The target is a methyl-accepting chemotaxis protein from Klebsiella pneumoniae.

Target sequence: GEAVEQGQRVIGLSLTGLHALVGEVQQNAQMIEKLAEESATIGGVLTVIRSIADQTNLLALNAAIEAARAGEAGRGFAVVADEVRSLAQRTAGATAEIQTLIAGLQSAAHQSVQGLQHQGTDAVPPGDG

Starting binder sequence: SDDAEKEAEKIKKAIEEIDDYMEKLDKAYDDLKEEEKELKDSDDADGKKLGKAAEAVIDSKELELDQLKLVRNALKKAKSILEKKAKGAS

Folding the sequences together gives this model.
Amino acid sequence: GEAVEQGQRVIGLSLTGLHALVGEVQQNAQMIEKLAEESATIGGVLTVIRSIADQTNLLALNAAIEAARAGEAGRGFAVVADEVRSLAQRTAGATAEIQTLIAGLQSAAHQSVQGLQHQGTDAVPPGDG
Amino acid sequence: SDDAEKEAEKIKKAIEEIDDYMEKLDKAYDDLKEEEKELKDSDDADGKKLGKAAEAVIDSKELELDQLKLVRNALKKAKSILEKKAKGAS
């Protein structure tokens, strides 16, 4: 009677909710993998930036030395060369901070992908079943 | 959810720091270009050496700015992914 119809309706809504949850878990896994890929790309570019910053620091130091040798003619340049050197040192520090952030994202994404793949496997039968 | 929001906030701050740094870098290199112009007119050997050193530093600017733009853009994509995850989880 009425109780049976309400029970069938609740079971149907529960099955629909389970299917939606499995789909949501699979989409989350894809988003997390994409995040891991972007994080790896950022990490590679940061390595290049660190190399450029180290090189710029040395070039600016050399320019500051040459400005000192130029005496009065080099005074204005020496000030700017010191500023460029300071910026290069800050770039190296900032790059290290972003590397730490990216390492955390890569680690969190890797663990989430493993957890979601395990959860998705448990929730969705194999294709031969 | 809460972790995704915290990570997105950290990325937002990193983007702001990159934008601030790029502005300062661009200004410092513009000042360096002005100083280099004055040195190119020099007749003495020390001025010519300084001009060459200035040119080497200036040449590194565009490569550095290009790489910073790539990082900033990739960080924006990562932030967008995290924000979608946070909204989808709530």
């Amino acid at each position: 009677g009425e109780a049976v119809e309400q029970g069938q309706r609740v079971i149907g809504l529960s099955l629909t909710g389970l299917h939606a949850l499995v789909g949501e878990v699979q989409q989350n896994a894809q988003m997390i993998e994409k995040l891991a890929e972007e994080s790896a790309t950022i990490g590679g570019v940061l390595t290049v930036i660190r190399s450029i910053a180290d090189q710029t620091n040395l070039l600016a130091l050399n320019a500051a030395i040459e400005a000192a040798r130029a005496g009065e003619a080099g005074r204005g340049f020496a000030v700017v060369a010191d500023e460029v050197r300071s910026l290069a040192q800050r770039t190296a520090g900032a790059t290290a901070e972003i590397q730490t952030l990216i390492a955390g994202l890569q680690s969190a994404a890797h663990q989430s992908v493993q957890g979601l793949q395990h959860q998705g496997t448990d929730a969705v039968p194999p294709g031969d079943g | 959810s809460d972790d995704a929001e915290k990570e997105a906030e950290k990325i937002k701050k990193a983007i702001e720091e990159i934008d601030d740094y790029m502005e300062k870098l661009d200004k410092a290199y513009d000042d360096l270009k002005e100083e280099e112009k004055e040195l190119k007119d020099s007749d003495d050997a020390d001025g010519k050496k300084l001009g060459k050193a200035a040119e080497a530093v200036i040449d590194s600017k565009e490569l550095e700015l290009d790489q910073l733009k790539l990082v900033r853009n990739a960080l924006k994509k990562a932030k967008s992914i995290l924000e979608k995850k946070a909204k989808g989880a709530s």

All structures and binding outcomes described here are computed predictions, with no laboratory measurements behind them.

The first variant carried Glu64Thr, in the binder's second helix, and its predicted binding was weaker than that of the starting design. Glu64 had done two jobs, resting against the target's Ile52 and forming a hydrogen bond with the target's Thr91. Threonine can form hydrogen bonds too, but it is much shorter and may have been unable to span the gap. The variant could not be placed reliably on the target, so this explanation is an inference from the original contacts.

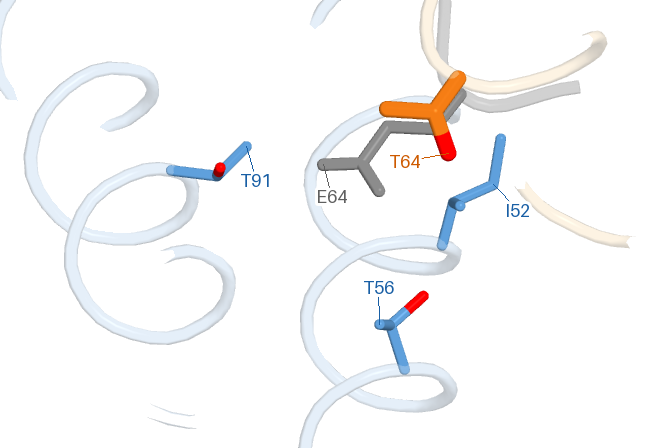
Glu64Thr beside the target's Ile52, Thr56 and Thr91, with the old side chain in gray, the new one in orange and the target's residues in blue. Throughout, dashed lines are the polar contacts of just the one model drawn; the text goes by what most predictions agree on, which may be fewer bonds.

Glu64Ala, at the same position, was also predicted to bind worse. Alanine suits a helix well, but its methyl group cannot form a hydrogen bond with the target's Thr91 and offers little surface to Ile52. The modelled complex was again uncertain. Losing glutamate's reach and polar tip was a plausible cause, and the starting design remained the best design so far.

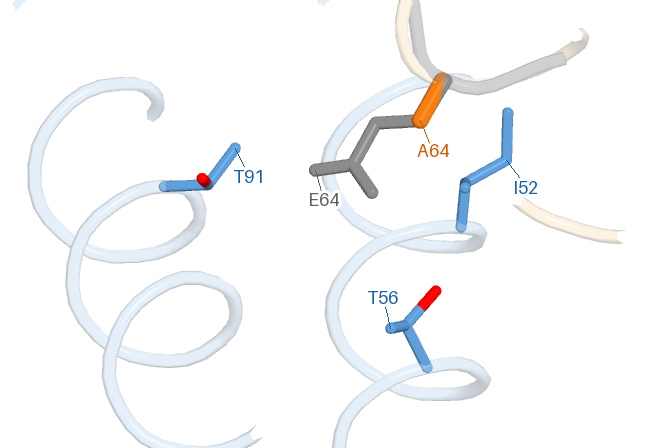
Glu64Ala, shown with Ile52, Thr56 and Thr91 of the target.

Gln67Phe, about one turn further along the helix, gave a poorer predicted binder. The original glutamine lay against the target's Val45, Val48 and Ile49, a hydrophobic patch that might seem a natural home for phenylalanine. Glutamine, however, is slender and flexible, and can lay its carbon chain on such a patch while keeping its amide near water. A rigid ring may not have fitted the same space, although there was no dependable model of the complex to confirm it.

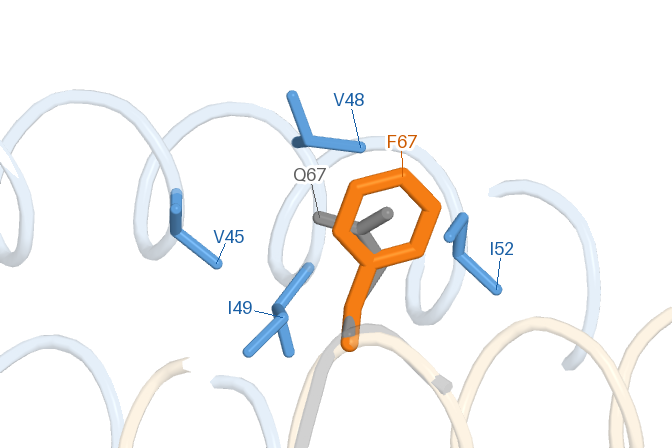
Gln67Phe and the target's Val45, Val48, Ile49 and Ile52.

With Gly88Ala, near the binder's C-terminus, predicted binding was essentially unchanged. Neither the glycine nor the alanine made lasting contact with the target. Alanine generally stabilizes a helix more than glycine does, but any such effect at the end of the chain brought no apparent benefit, and the mutation was not kept.

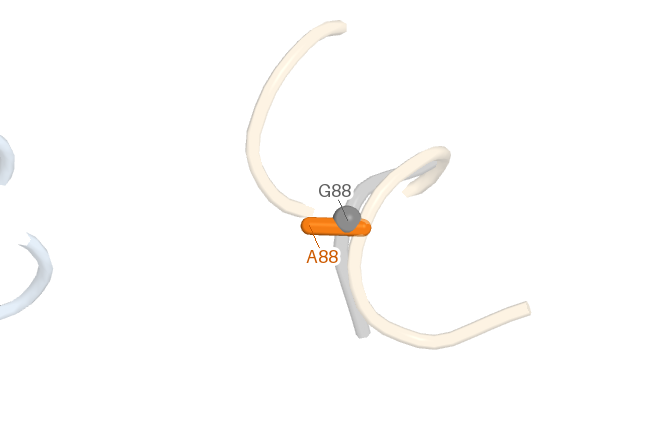
Gly88Ala, with no target residue near enough to be drawn.

Gln67Val was predicted to be severely damaging. It left the binder without a trustworthy position on the target, so what became of the contacts with the target's Val45, Val48 and Ile49 was unclear. Valine is short, branches close to the backbone and is less comfortable in a helix than glutamine. With both a larger and a smaller hydrophobic residue faring worse here, glutamine's shape or polar end seemed to matter more than matching the greasy character of the patch.

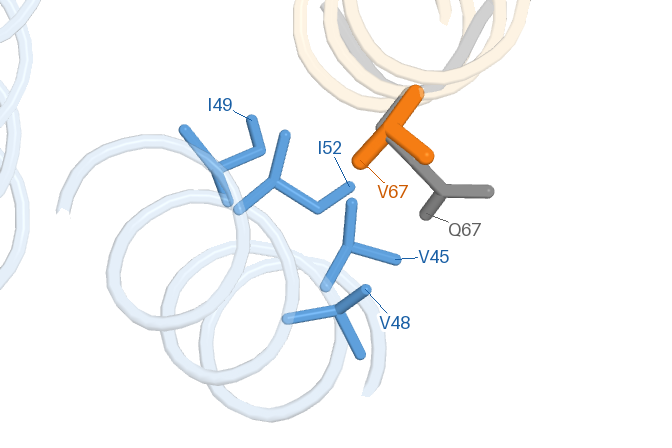
Gln67Val next to Val45, Val48, Ile49 and Ile52 on the target.

In the binder's first helix, Ala28Lys weakened predicted binding. Ala28 had only grazed the target's Val80, Glu83, Val84 and Leu87. A lysine could in principle pair with Glu83, but it would also bring a long, charged side chain into mostly hydrophobic surroundings, possibly with little room to spare. The prediction was too uncertain to show where it went.

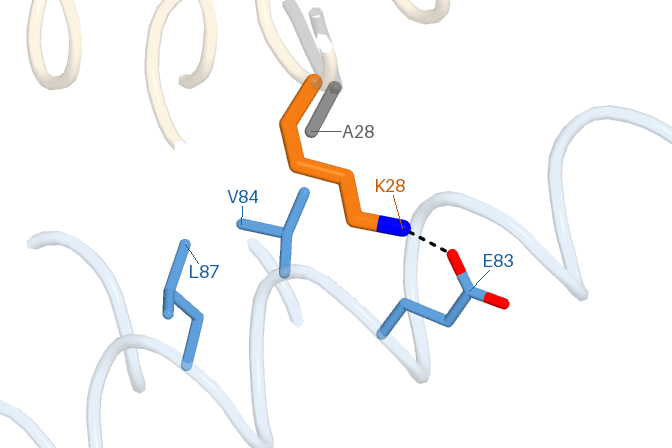
Ala28Lys with the target's Glu83, Val84 and Leu87.

Tyr21Gln, also in the first helix, was predicted to be tolerated, with no real gain or loss. Tyr21 had no consistent contact with the target in the starting design, whereas the glutamine formed a hydrogen bond to the target's Thr91. A new hydrogen bond need not be a net gain, because both partners give up bonds to water to make it. That may have been the case here, and the tyrosine stayed.

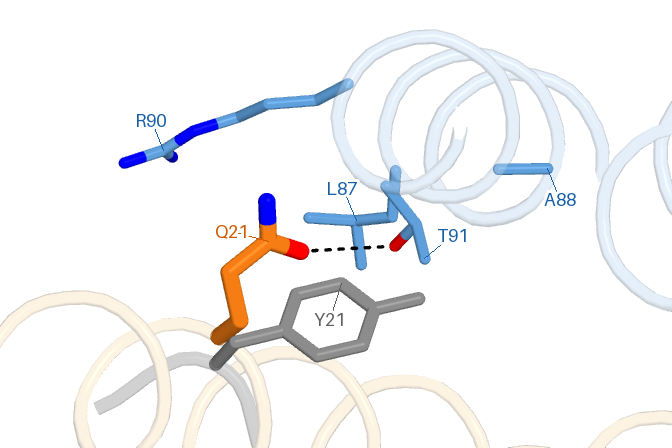
Tyr21Gln, drawn with the target's Leu87, Ala88, Arg90 and Thr91.

The Glu64Asp variant was predicted to bind worse than the best design so far. Aspartate keeps glutamate's negative charge but is one methylene group shorter, and it is a poorer helix former. No reliable arrangement of the complex emerged. Charge alone was evidently not enough, and, as with threonine and alanine, the side chain may have been too short to both touch the target's Ile52 and bond with Thr91.

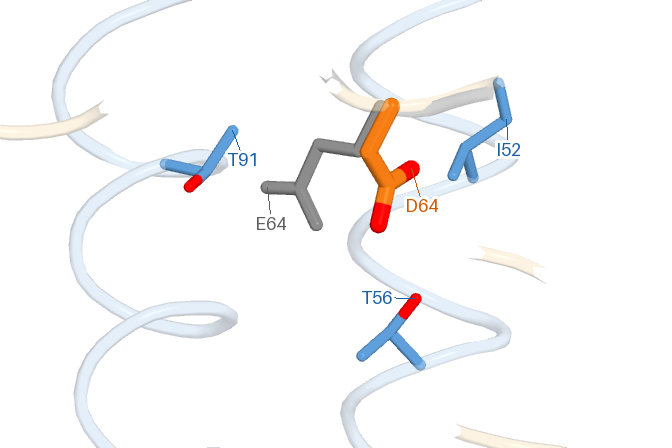
Glu64Asp near the target's Ile52, Thr56 and Thr91.

Predicted binding became much weaker with Ile81Asn, toward the far end of the second helix. Ile81 had nestled against the target's Met31, Lys34 and Leu35, where two hydrophobic side chains and the carbon stem of a lysine make a good match for isoleucine. Asparagine is smaller and polar, and would be costly to bury there. The variant's placement on the target was uncertain, but the size of the loss suggested that this patch anchored one end of the interface.

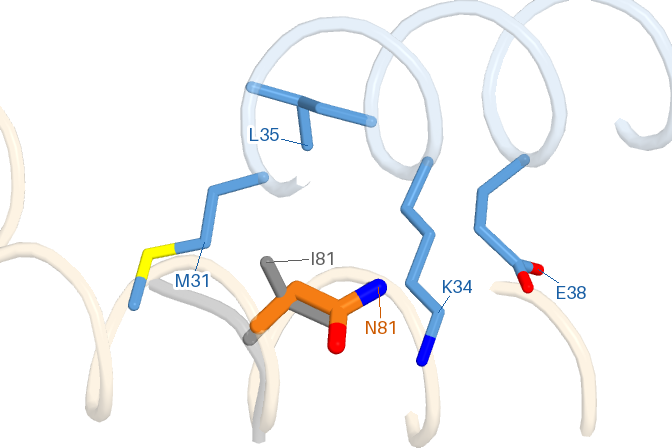
Ile81Asn alongside Met31, Lys34, Leu35 and Glu38 of the target.

Ala28Trp made for a poorer predicted binder. The alanine's light contact with the target's Val80, Glu83, Val84 and Leu87 could have meant a cavity waiting to be filled, yet the tryptophan variant yielded no convincing complex. Lysine and tryptophan differ greatly in chemistry and are both far larger than alanine, so lack of space was the simplest reading of the two results.

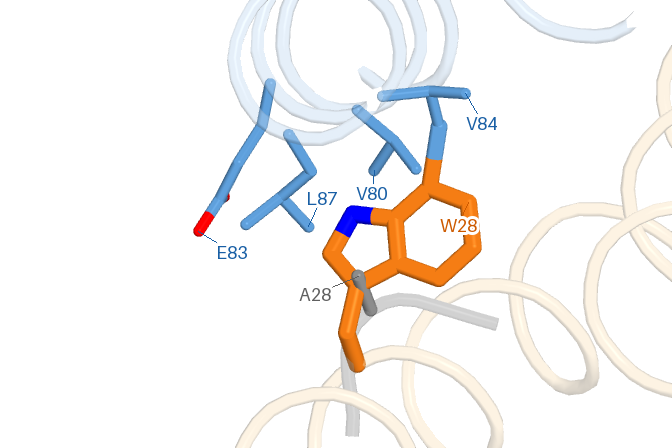
Ala28Trp facing the target's Val80, Glu83, Val84 and Leu87.

Ala56Phe, in the second helix, was predicted to be damaging. Ala56 had sat against the target's Leu59, and although phenylalanine and leucine often pair well, the ring needs much more room than a methyl group. It may have held the helices apart, but the model was not reliable enough to tell. The starting sequence was still the best design so far.

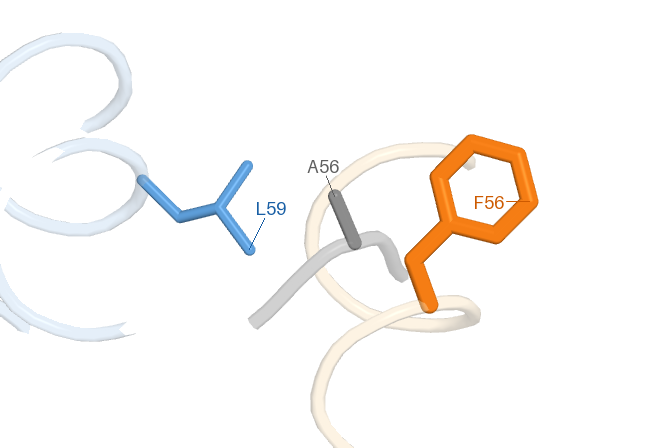
Ala56Phe and the target's Leu59.

At the neighboring position, Val57Ile was predicted to bind better. Valine had touched the target's Leu59, and isoleucine kept that contact while also reaching Ala60. The mutation adds a single carbon and preserves both the branching and the hydrophobic character, so it probably filled a little spare space without disturbing its neighbors. This variant became the best design so far, and Ile57 was carried forward.

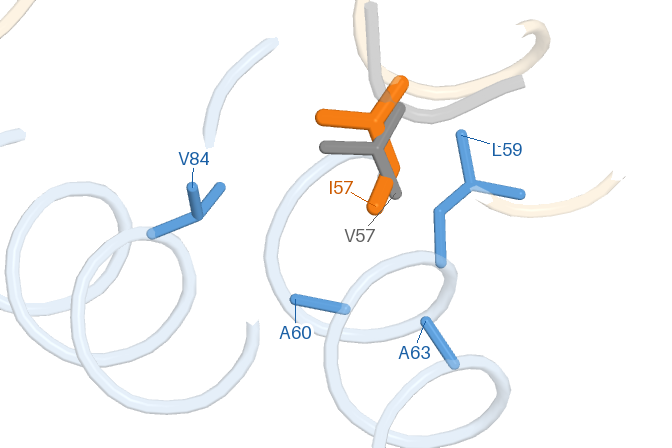
Val57Ile among the target's Leu59, Ala60, Ala63 and Val84.

On that background, Asp31Asn in the first helix weakened predicted binding. Asp31 lay against the target's Val80 and close to the similarly charged Glu83. Asparagine kept the Val80 contact and removed the pairing of negative charges, which would ordinarily be expected to help. The contacts did not explain the loss, and the aspartate was retained.

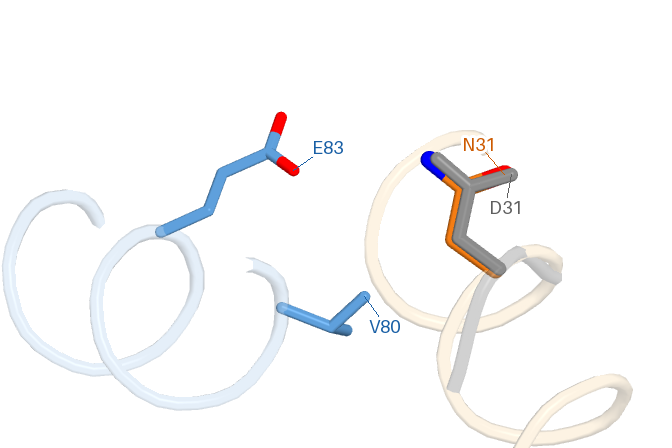
Asp31Asn with Val80 and Glu83 of the target.

Asp20Trp left predicted binding about where it was. Asp20 had been only in marginal contact with the target's Arg90, while the tryptophan settled against it, as aromatic rings often do with arginine. The binder's Lys24 also ceased to sit near the positive charge of Arg90. These apparent gains may have been offset by losing a negative charge near the arginine, or may have counted for little. The mutation was not adopted.

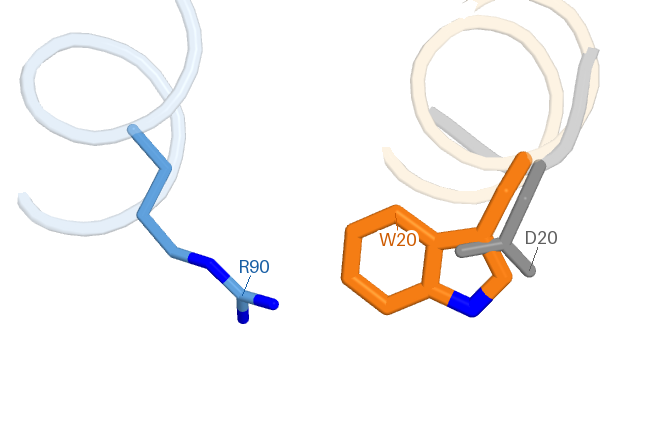
Asp20Trp beside the target's Arg90.

Leu68Trp, in the second helix, produced far stronger predicted binding than the best design so far. Leucine had contacted just the target's Ile49. Tryptophan kept that contact and extended to Leu46, Ala94, Thr95 and Ile98, bridging two helical stretches of the target. Its broad ring appeared to fill a largely hydrophobic groove that leucine had left partly empty.

The surrounding contacts shifted as well. The binder's Ile57 now reached the target's Val84, and the hydrogen bonds from Ser60 to the target's Thr56 and from Glu64 to its Thr91, both seen in the starting design, reappeared. Meanwhile, the binder's Leu63 and Glu64 lost contact with the target's Ile52. With both Ile57 and Trp68, this variant became the best design so far.

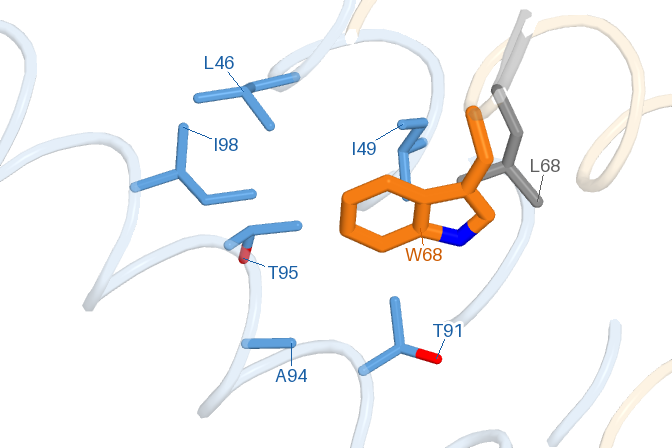
Leu68Trp amid the target's Leu46, Ile49, Thr91, Ala94, Thr95 and Ile98.

Glu64Val, added to that design, was predicted to bind far worse. Valine touched the target's Ile52 but could not replace glutamate's hydrogen bond to Thr91. The binder's Tyr21, which in the best design so far lay against the target's Thr91 and formed hydrogen bonds with it and with the backbone of Leu87, lost all of those interactions. New contacts from Tyr21 to the target's Ala94 and from Trp68 to Thr91 did not compensate. As the other replacements at position 64 had suggested, a long side chain with a polar tip seemed necessary, perhaps to hold together the network around Thr91. Glu64 stayed.

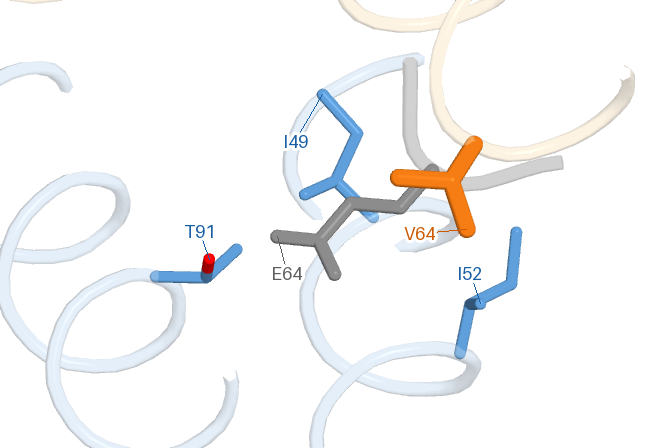
Glu64Val, shown with the target's Ile49, Ile52 and Thr91.

The best design overall combined Val57Ile and Leu68Trp. It was a far better predicted binder than the starting design, and its interface was modelled with confidence.

Final binder sequence: SDDAEKEAEKIKKAIEEIDDYMEKLDKAYDDLKEEEKELKDSDDADGKKLGKAAEAIIDSKELELDQWKLVRNALKKAKSILEKKAKGAS

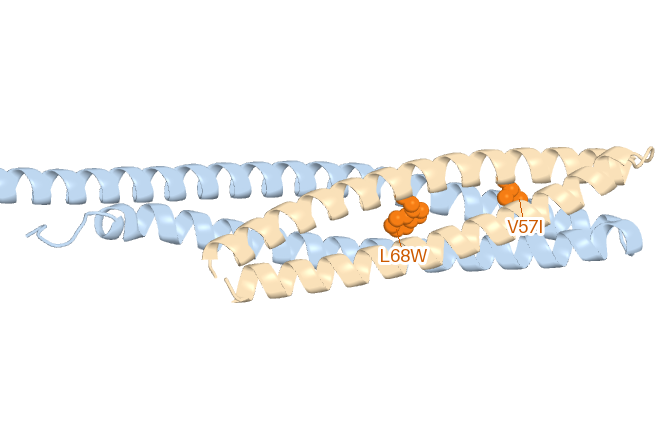
The final complex, with the target in pale blue, the binder in pale orange and the side chains that differ from the start as orange spheres.

Against this target, the predictions favor hydrophobic side chains sized to each site. The largest gain came from tryptophan at binder position 68, between the target's Leu46 and Ile49 on one side and Ala94, Thr95 and Ile98 on the other. Isoleucine is favored at 57, against the target's Leu59, Ala60 and Val84, and at 81, against Met31, Lys34 and Leu35. The binder's Leu32, Leu39, Leu50 and Ala54 also gather around the target's Phe77 in the model, although those positions were never varied.

The predictions also favor keeping certain polar residues: glutamate at 64 to reach the target's Thr91, glutamine at 67 along Val45, Val48 and Ile49, and, for reasons less clear, aspartate at 31. They argue against shortening the side chain at 64, swapping Gln67 for a hydrophobic residue, making position 81 small and polar, or putting bulky side chains in place of the alanines at 28 and 56.